Researcher: The target is a DUF6965 domain-containing protein from Bacteroidaceae.

Target sequence: MKKIEKKVYTVEEVDELKKWFDNQTLPQSMQINSSAYSPDLKDTVAMLFEQAYICCNNPKMQGCLLLLENIKKNLEEKKGIE

Starting nanobody: DVQLVESGGGLVQAGGSLGLSCAASGTIYFIWGAGWYRQAPGKQREMVATSSSNGSTNYADSAKGRFTISRDNAKNTVYLQMNSLKPEDTAVYYCNYKTLDIDVRKLDYWGQGTQVTVSS

Backbone model:
């Protein structure tokens, strides 16, 4: 399991993260199985943000935010952004 | 290192009710889908109820109107309330979580099952 530094997100931080994603051209998938219940990456990110706004400020419910940060990190790595 | 544990199964008379729960141990980052499936002796496993992260639910025709799936995302727990039980509902009931790991890979987890027996 990859180690990600624990953080509790505020609504403002979720909004900042959403603005970043809104400015991206997302690939259709990223290591996501194309099963019958497998939405594409754009739909996955949208679902994650729906939960992120519910979960912000709650230290026990930060899983979707950690996943969004990891998606962002992987997108940045693929583009060679330094 | 996620394990799903079903509970709430047992023996009940026809017309009765049972509530099943499925709890996850270990770290789950996101459940995009959850469901209950059942398998009676000599039959293939069949869907009973599913729930997506957006709140959409789907039920098998045999469960519609009698069974209710619900979720507690804070506890990573999914429930199946079964009312008006019939002997035909006798089966091993399995929960299934469709998740994303930290690497954005889809992982399916299945519980070991809980027996539901409905006597006439």
């Amino acid at each position: 399991m990859k180690k990600i530094e624990k953080k509790v997100y505020t609504v403002e931080e979720v909004d900042e993260l959403k603005k970043w994603f809104d400015n991206q051209t997302l690939p259709q998938s990223m290591q996501i199985n194309s099963s019958a219940y497998s939405p594409d990456l754009k739909d996955t990110v949208a679902m994650l943000f729906e939960q992120a706004y519910i979960c912000c400020n709650n230290p026990k419910m930060q899983g979707c935010l950690l996943l969004l940060e990891n998606i962002k990190k992987n997108l940045e790595e693929k583009k060679g952004i330094e | 290192d996620v394990q799903l544990v079903e509970s709430g199964g047992g023996l009940v008379q026809a017309g009765g009710s049972l509530g099943l729960s499925c709890a996850a141990s270990g770290t789950i980052y996101f459940i995009w889908g959850a469901g209950w499936y059942r398998q009676a002796p000599g039959k293939q496993r069949e869907m009973v109820a599913t729930s997506s992260s957006n709140g959409s639910t789907n039920y098998a025709d045999s469960a519609k109107g009698r069974f209710t799936i619900s979720r507690d995302n804070a506890k990573n727990t999914v429930y199946l309330q079964m009312n008006s039980l019939k002997p035909e509902d006798t089966a091993v009931y399995y929960c299934n979580y469709k998740t994303l790991d930290i690497d954005v890979r889809k992982l399916d987890y299945w519980g070991q099952g809980t027996q539901v027996t409905v006597s006439s």

Modeller: Every structure and binding outcome here comes from prediction, with nothing measured.

Researcher: Numbering sequentially along each chain, what do Y29->F and F30->L do together in the binder's CDR1?

Modeller: The variant scores below the starting design, which remains the baseline. One mutation removes a hydroxyl and the other trades a ring for a smaller, branched side chain. Neither design has a reliable placement on the target, so contacts cannot explain the drop.

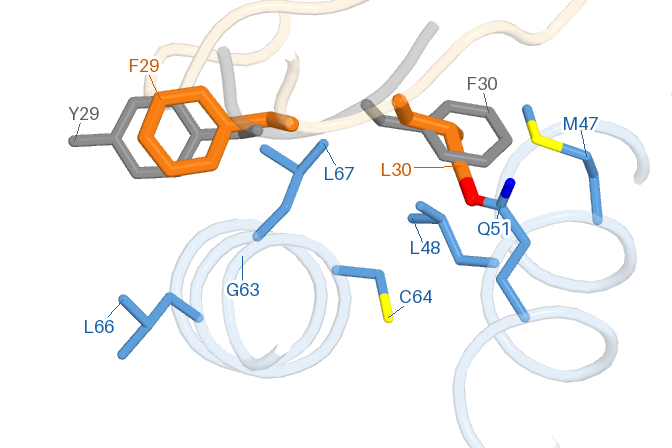
Y29->F and F30->L near target M47, L48, Q51, L66 and L67, with old side chains gray, new ones orange and target residues blue. Here and below, any dashes link polar atoms that lie close in one sampled model; the description keeps to bonds found in a majority of the models.

Researcher: What about Y29->Q alone?

Modeller: It is expected to reduce affinity, so it is set aside. Glutamine keeps a polar tip but gives up the aromatic ring, and the binding position stays uncertain.

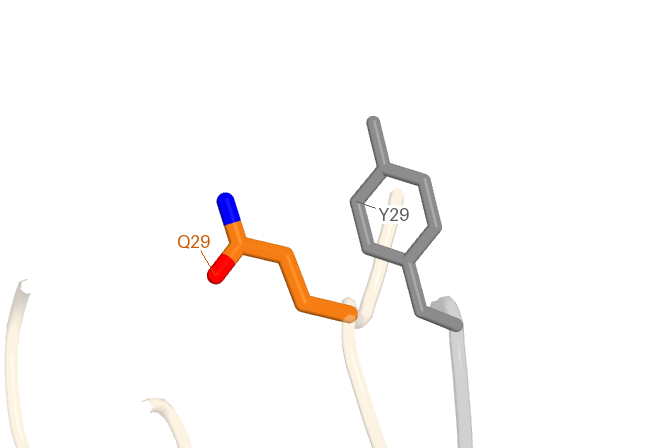
Y29->Q, with the old binder laid onto the new pose and no target residue close enough to draw.

Researcher: And a positive charge there, Y29->R?

Modeller: That is predicted to diminish binding, again without a trustworthy complex to inspect. Tyrosine stays. Its ring may offer something these flexible polar side chains lack, but that is only an inference.

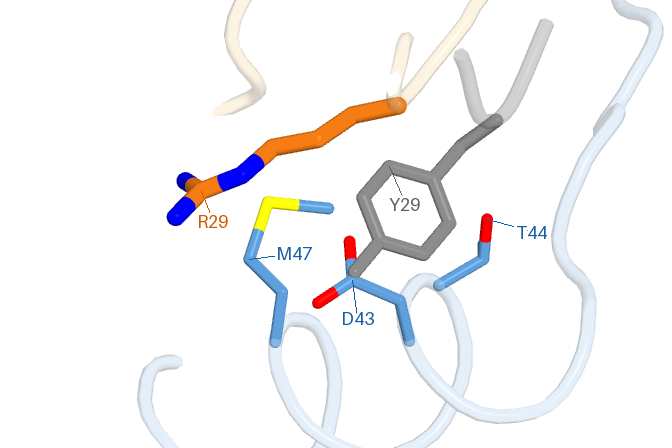
Y29->R near target D43, T44 and M47, with the old binder laid onto the new pose.

Researcher: How does W32->F in CDR1 fare alongside L107->I in CDR3?

Modeller: The pair scores about level with the baseline and is not kept. The variant does have a discernible pose, with the binder's F32 against target M47, a hydrophobic helix residue, while the binder's I107 makes no consistent contact. That brings no clear predicted gain.

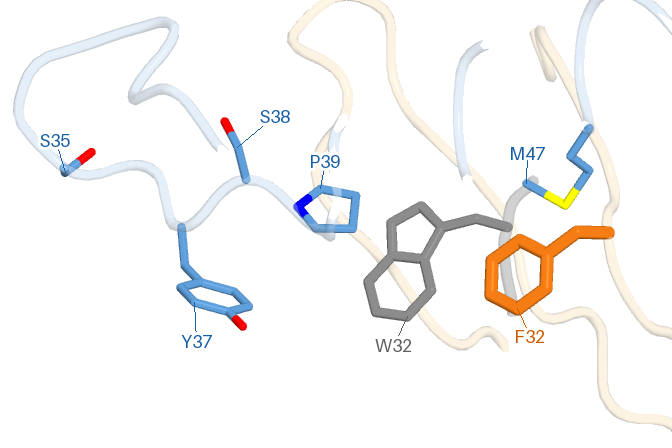
W32->F, with target S35, Y37, S38, P39 and M47.

Researcher: What happens with S53->H in CDR2?

Modeller: It is expected to enhance affinity and becomes the baseline. With serine, the binder has no settled position. Now its H53 rests against target M47 and hydrogen-bonds to target E50 on the same helix. Histidine reaches farther than serine and combines a flat ring with polar nitrogens, which plausibly suits a spot where a methionine adjoins an acidic residue.

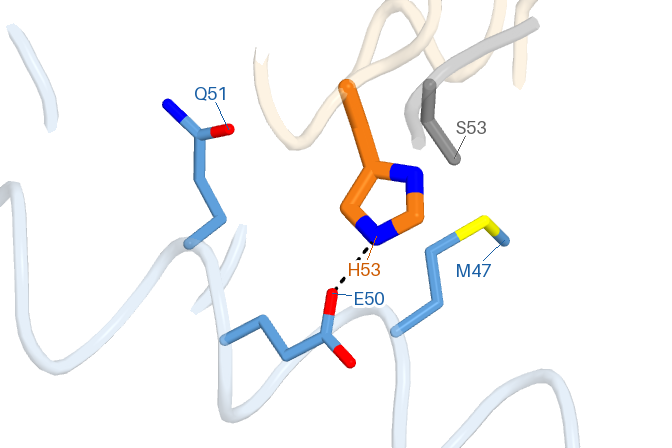
S53->H, with target M47, E50 and Q51.

Researcher: With H53 in place, what about F30->T plus I102->M in CDR3?

Modeller: This variant scores below the baseline and is dropped. The binder's F30 lies against target M47, L48, Q51 and L67, while its I102 touches target L66 and forms a backbone hydrogen bond to target N70. After the mutations, the pose is unreliable. Threonine offers less hydrophobic surface and methionine is more flexible than isoleucine, so either could be responsible.

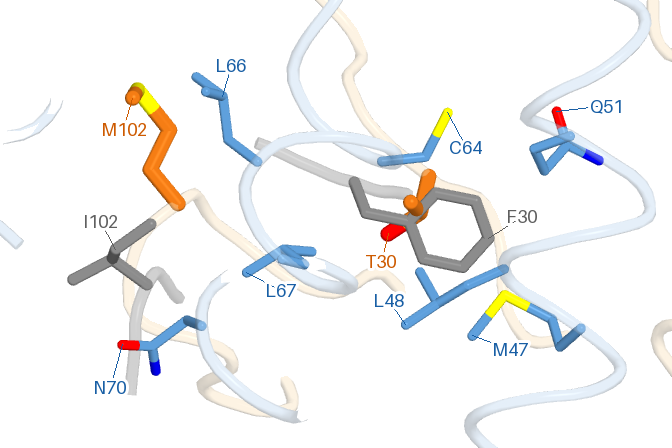
F30->T and I102->M, with target M47, L48, Q51, C64, L66, L67 and N70.

Researcher: What does R105->S do in CDR3?

Modeller: Binding is predicted to diminish, so arginine stays. The binder's R105 leans on S35 in a target loop, and with serine the complex is no longer well defined. The shorter side chain may fail to reach that loop, although the lost charge could also matter.

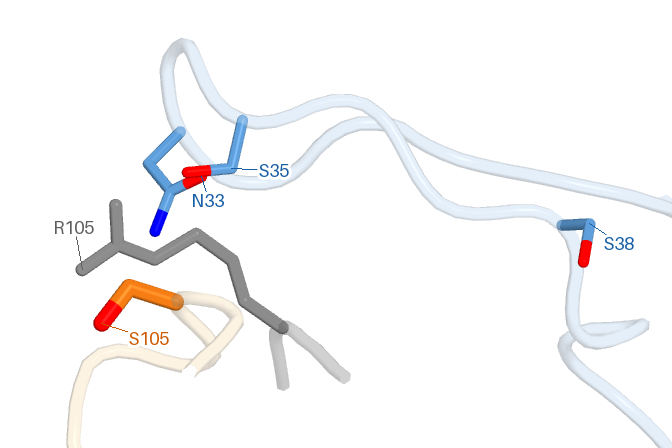
R105->S, with target N33, S35 and S38.

Researcher: And F30->L by itself?

Modeller: It scores above the baseline and is carried forward. Leucine keeps the contacts with target M47 and L48 but gives up those with Q51 and L67, and the pose shifts. In the binder's framework, N73 gains a backbone hydrogen bond to target Q51, and N76 replaces A74 against target M61. The binder's K106 leaves target P39.

A smaller hydrophobic side chain may let the whole nanobody settle more favorably. The earlier variant containing this mutation also carries Y29->F and lacks H53, so the two results need not conflict.

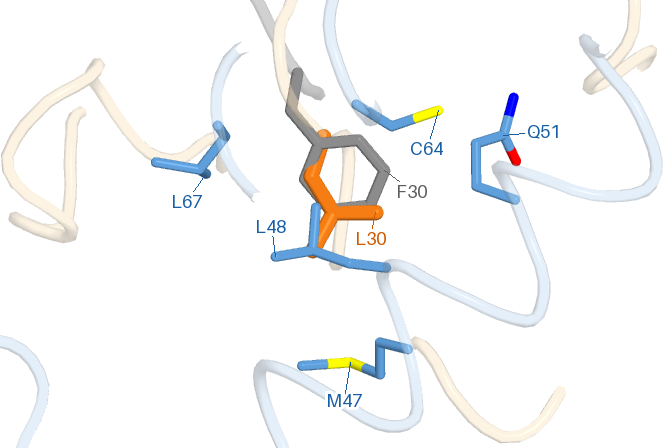
F30->L, with target M47, L48, Q51, C64 and L67.

Researcher: What about I28->P, nearby in CDR1?

Modeller: The expected affinity falls sharply, and the baseline stands. The binder's I28 only grazes target G63 and C64, yet with proline the binder has no dependable placement. Such light contact does not explain so large a loss. Isoleucine may help shape CDR1 itself.

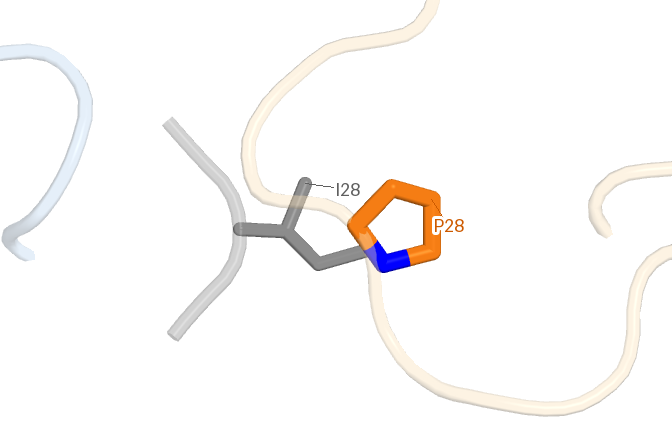
I28->P, with no target residue close enough to draw.

Researcher: How does I102->V compare?

Modeller: It scores far below the baseline and is discarded. The binder's I102 nestles against target L66, L67 and N70, with its backbone hydrogen-bonded to N70. Valine is just one carbon smaller, but the pose becomes uncertain. This helical patch may depend on isoleucine's particular reach and shape.

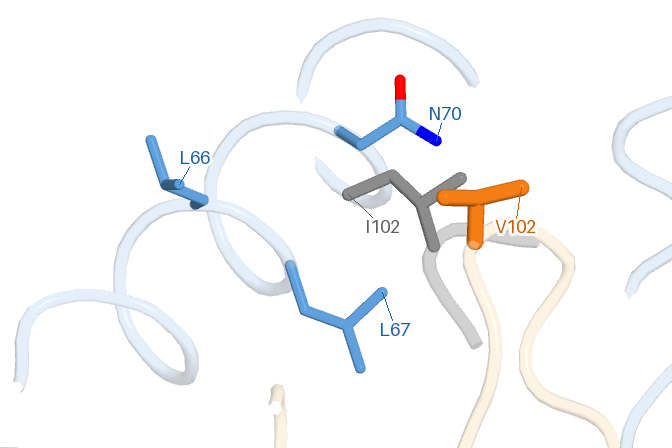
I102->V near target L66, L67 and N70, with the variant laid onto the earlier design's pose.

Researcher: What if I28->S is combined with D103->F in CDR3?

Modeller: The pair is predicted to diminish binding greatly and is not kept. The binder's I28 brushes target G63 and C64, and its D103 brushes target I32, N33 and N70. The variant has no reliable pose. One position loses hydrophobic bulk while the other swaps a charge for a large ring, and this result cannot separate them.

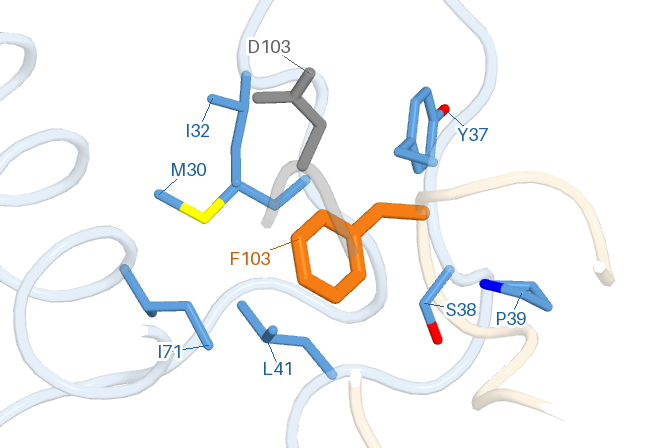
D103->F near target M30, I32, Y37, P39, L41 and I71, with the variant laid onto the earlier design's pose.

Researcher: Then what does I28->S do alone?

Modeller: It too scores far below the baseline, so isoleucine stays. The faint contacts with target G63 and C64 again give way to an uncertain placement. This mutation is enough for a large drop, leaving the effect of D103->F unknown. Since serine and proline both fare badly, the binder's I28 may provide structural support that its target contacts do not reveal.

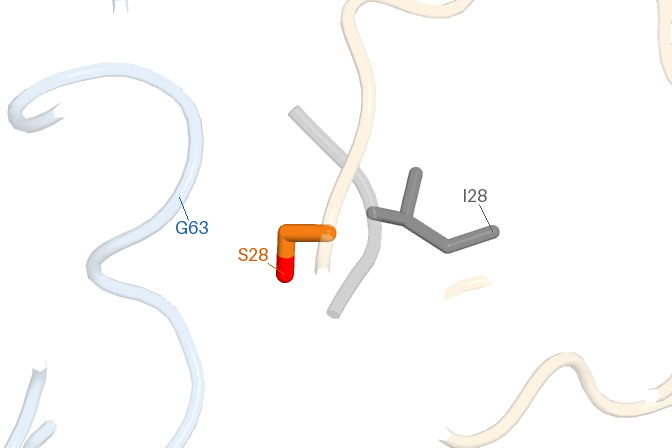
I28->S near target G63, with the variant laid onto the earlier design's pose.

Researcher: What about V104->L in CDR3?

Modeller: This mutation is predicted to boost binding and joins the baseline. Valine touches target I32 and I71. Leucine keeps both and also reaches target M30, P39 and L67. The binder's D103 now rests on target I32, while its L100 loses target L67. The longer side chain probably fills more of the hydrophobic space between the target's loop residues and its helix.

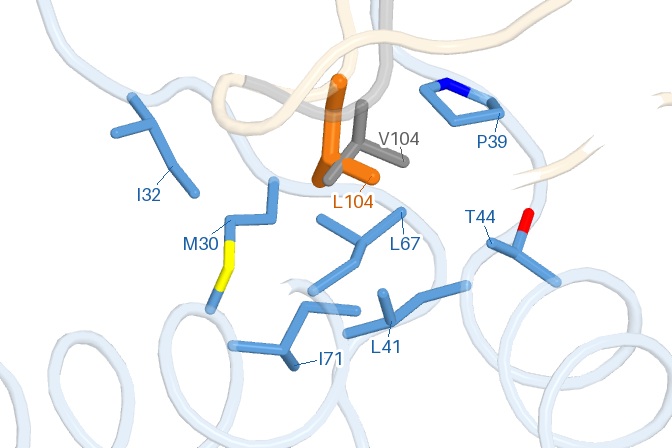
V104->L, with target M30, I32, P39, L41, T44, L67 and I71.

Researcher: And an acidic residue in CDR3, I102->E?

Modeller: Glutamate is expected to reduce affinity, so it is not adopted. The backbone hydrogen bond to target N70 survives, but the packing against target L66, L67 and N70 disappears, and the binder's L104 loses target P39. A carboxylate is a poor partner for leucines. Together with the valine result, this suggests that the side chain's hydrophobic fit matters beyond the backbone bond.

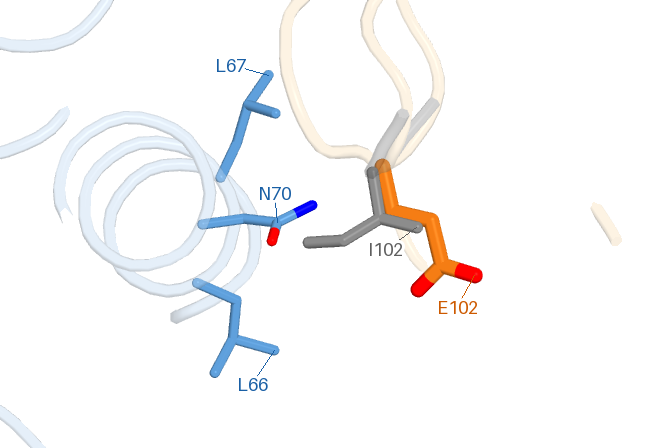
I102->E, with target L66, L67 and N70.

Researcher: What happens on restoring the ring with L30->F?

Modeller: The variant scores below the baseline, and leucine stays. Phenylalanine keeps target M47 and L48 and adds Q51. However, the binder's L104 loses target M30 and P39, and its K106 loses target Y37. The bulkier ring seems to gain local contact at the expense of CDR3's fit. Leucine is now favored over phenylalanine both with and without L104.

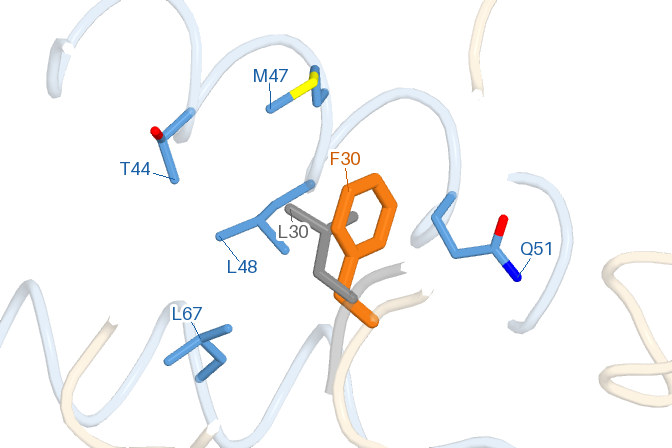
L30->F, with target T44, M47, L48, Q51 and L67.

Researcher: What do W32->P in CDR1 and L100->I in CDR3 do together?

Modeller: They are expected to enhance affinity, and both are kept. The binder's W32 only skims target M47, whereas P32 sits against it. The binder's L100 contacts target Y37, while I100 instead lightly touches target T44 and L67. Proline's compact ring may fit the methionine better and stiffen CDR1, but neither mutation appears alone, so the credit cannot be assigned.

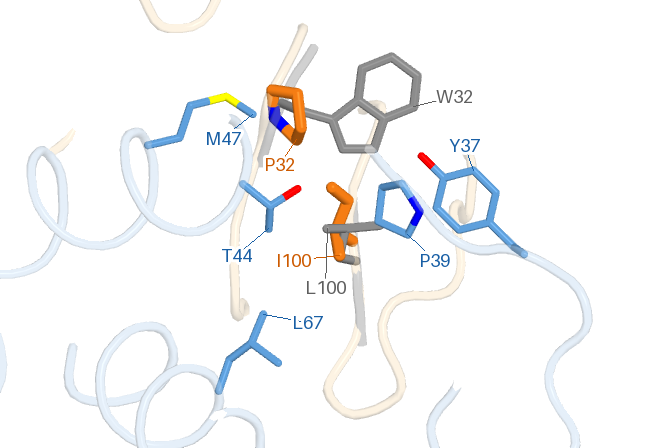
W32->P and L100->I, with target Y37, P39, T44, M47 and L67.

Researcher: Which design comes out best overall?

Modeller: That last variant, which carries F30->L, W32->P, S53->H, L100->I and V104->L. It scores far above the start, and its interface is predicted with confidence.

Final sequence: DVQLVESGGGLVQAGGSLGLSCAASGTIYLIPGAGWYRQAPGKQREMVATSSHNGSTNYADSAKGRFTISRDNAKNTVYLQMNSLKPEDTAVYYCNYKTIDIDLRKLDYWGQGTQVTVSS

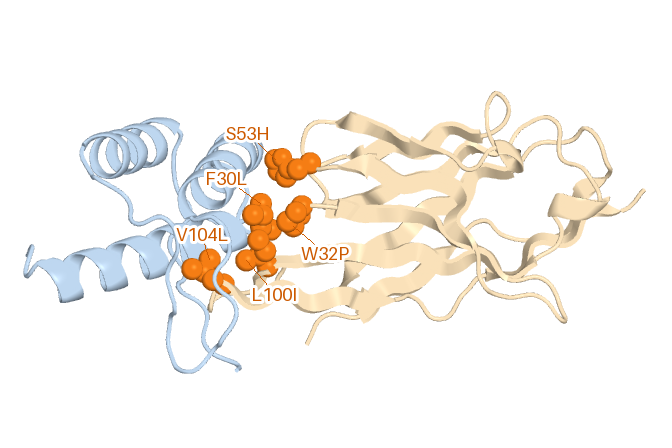
The whole final complex, with the target pale blue, the binder pale orange and the side chains that differ from the start as orange spheres.

Researcher: So what does this target want from a binder?

Modeller: The predictions favor closely fitted hydrophobic side chains with polar contacts around them. On one target helix, M47 and L48 take the binder's L30, and M47 also meets its P32 and H53. That histidine hydrogen-bonds to target E50. On another helix, the binder's Y29 covers target G63, L66 and L67, while its I102 lies against L66, L67 and N70 and makes a backbone hydrogen bond to N70. The binder's L104 spans target M30, I32, L67 and I71.

Along the target's loop, the binder's D103 hydrogen-bonds to N33, its R105 rests on S35 and its K106 on Y37. The framework contributes too, with a backbone hydrogen bond from N73 to target Q51 and with N76 against target M61.

The predictions disfavor phenylalanine at binder position 30, glutamine or arginine at 29, valine or glutamate at 102, and serine at 105. At 104 they prefer leucine's reach to valine's. They also argue strongly against serine or proline in place of the binder's I28, even though it hardly meets the target.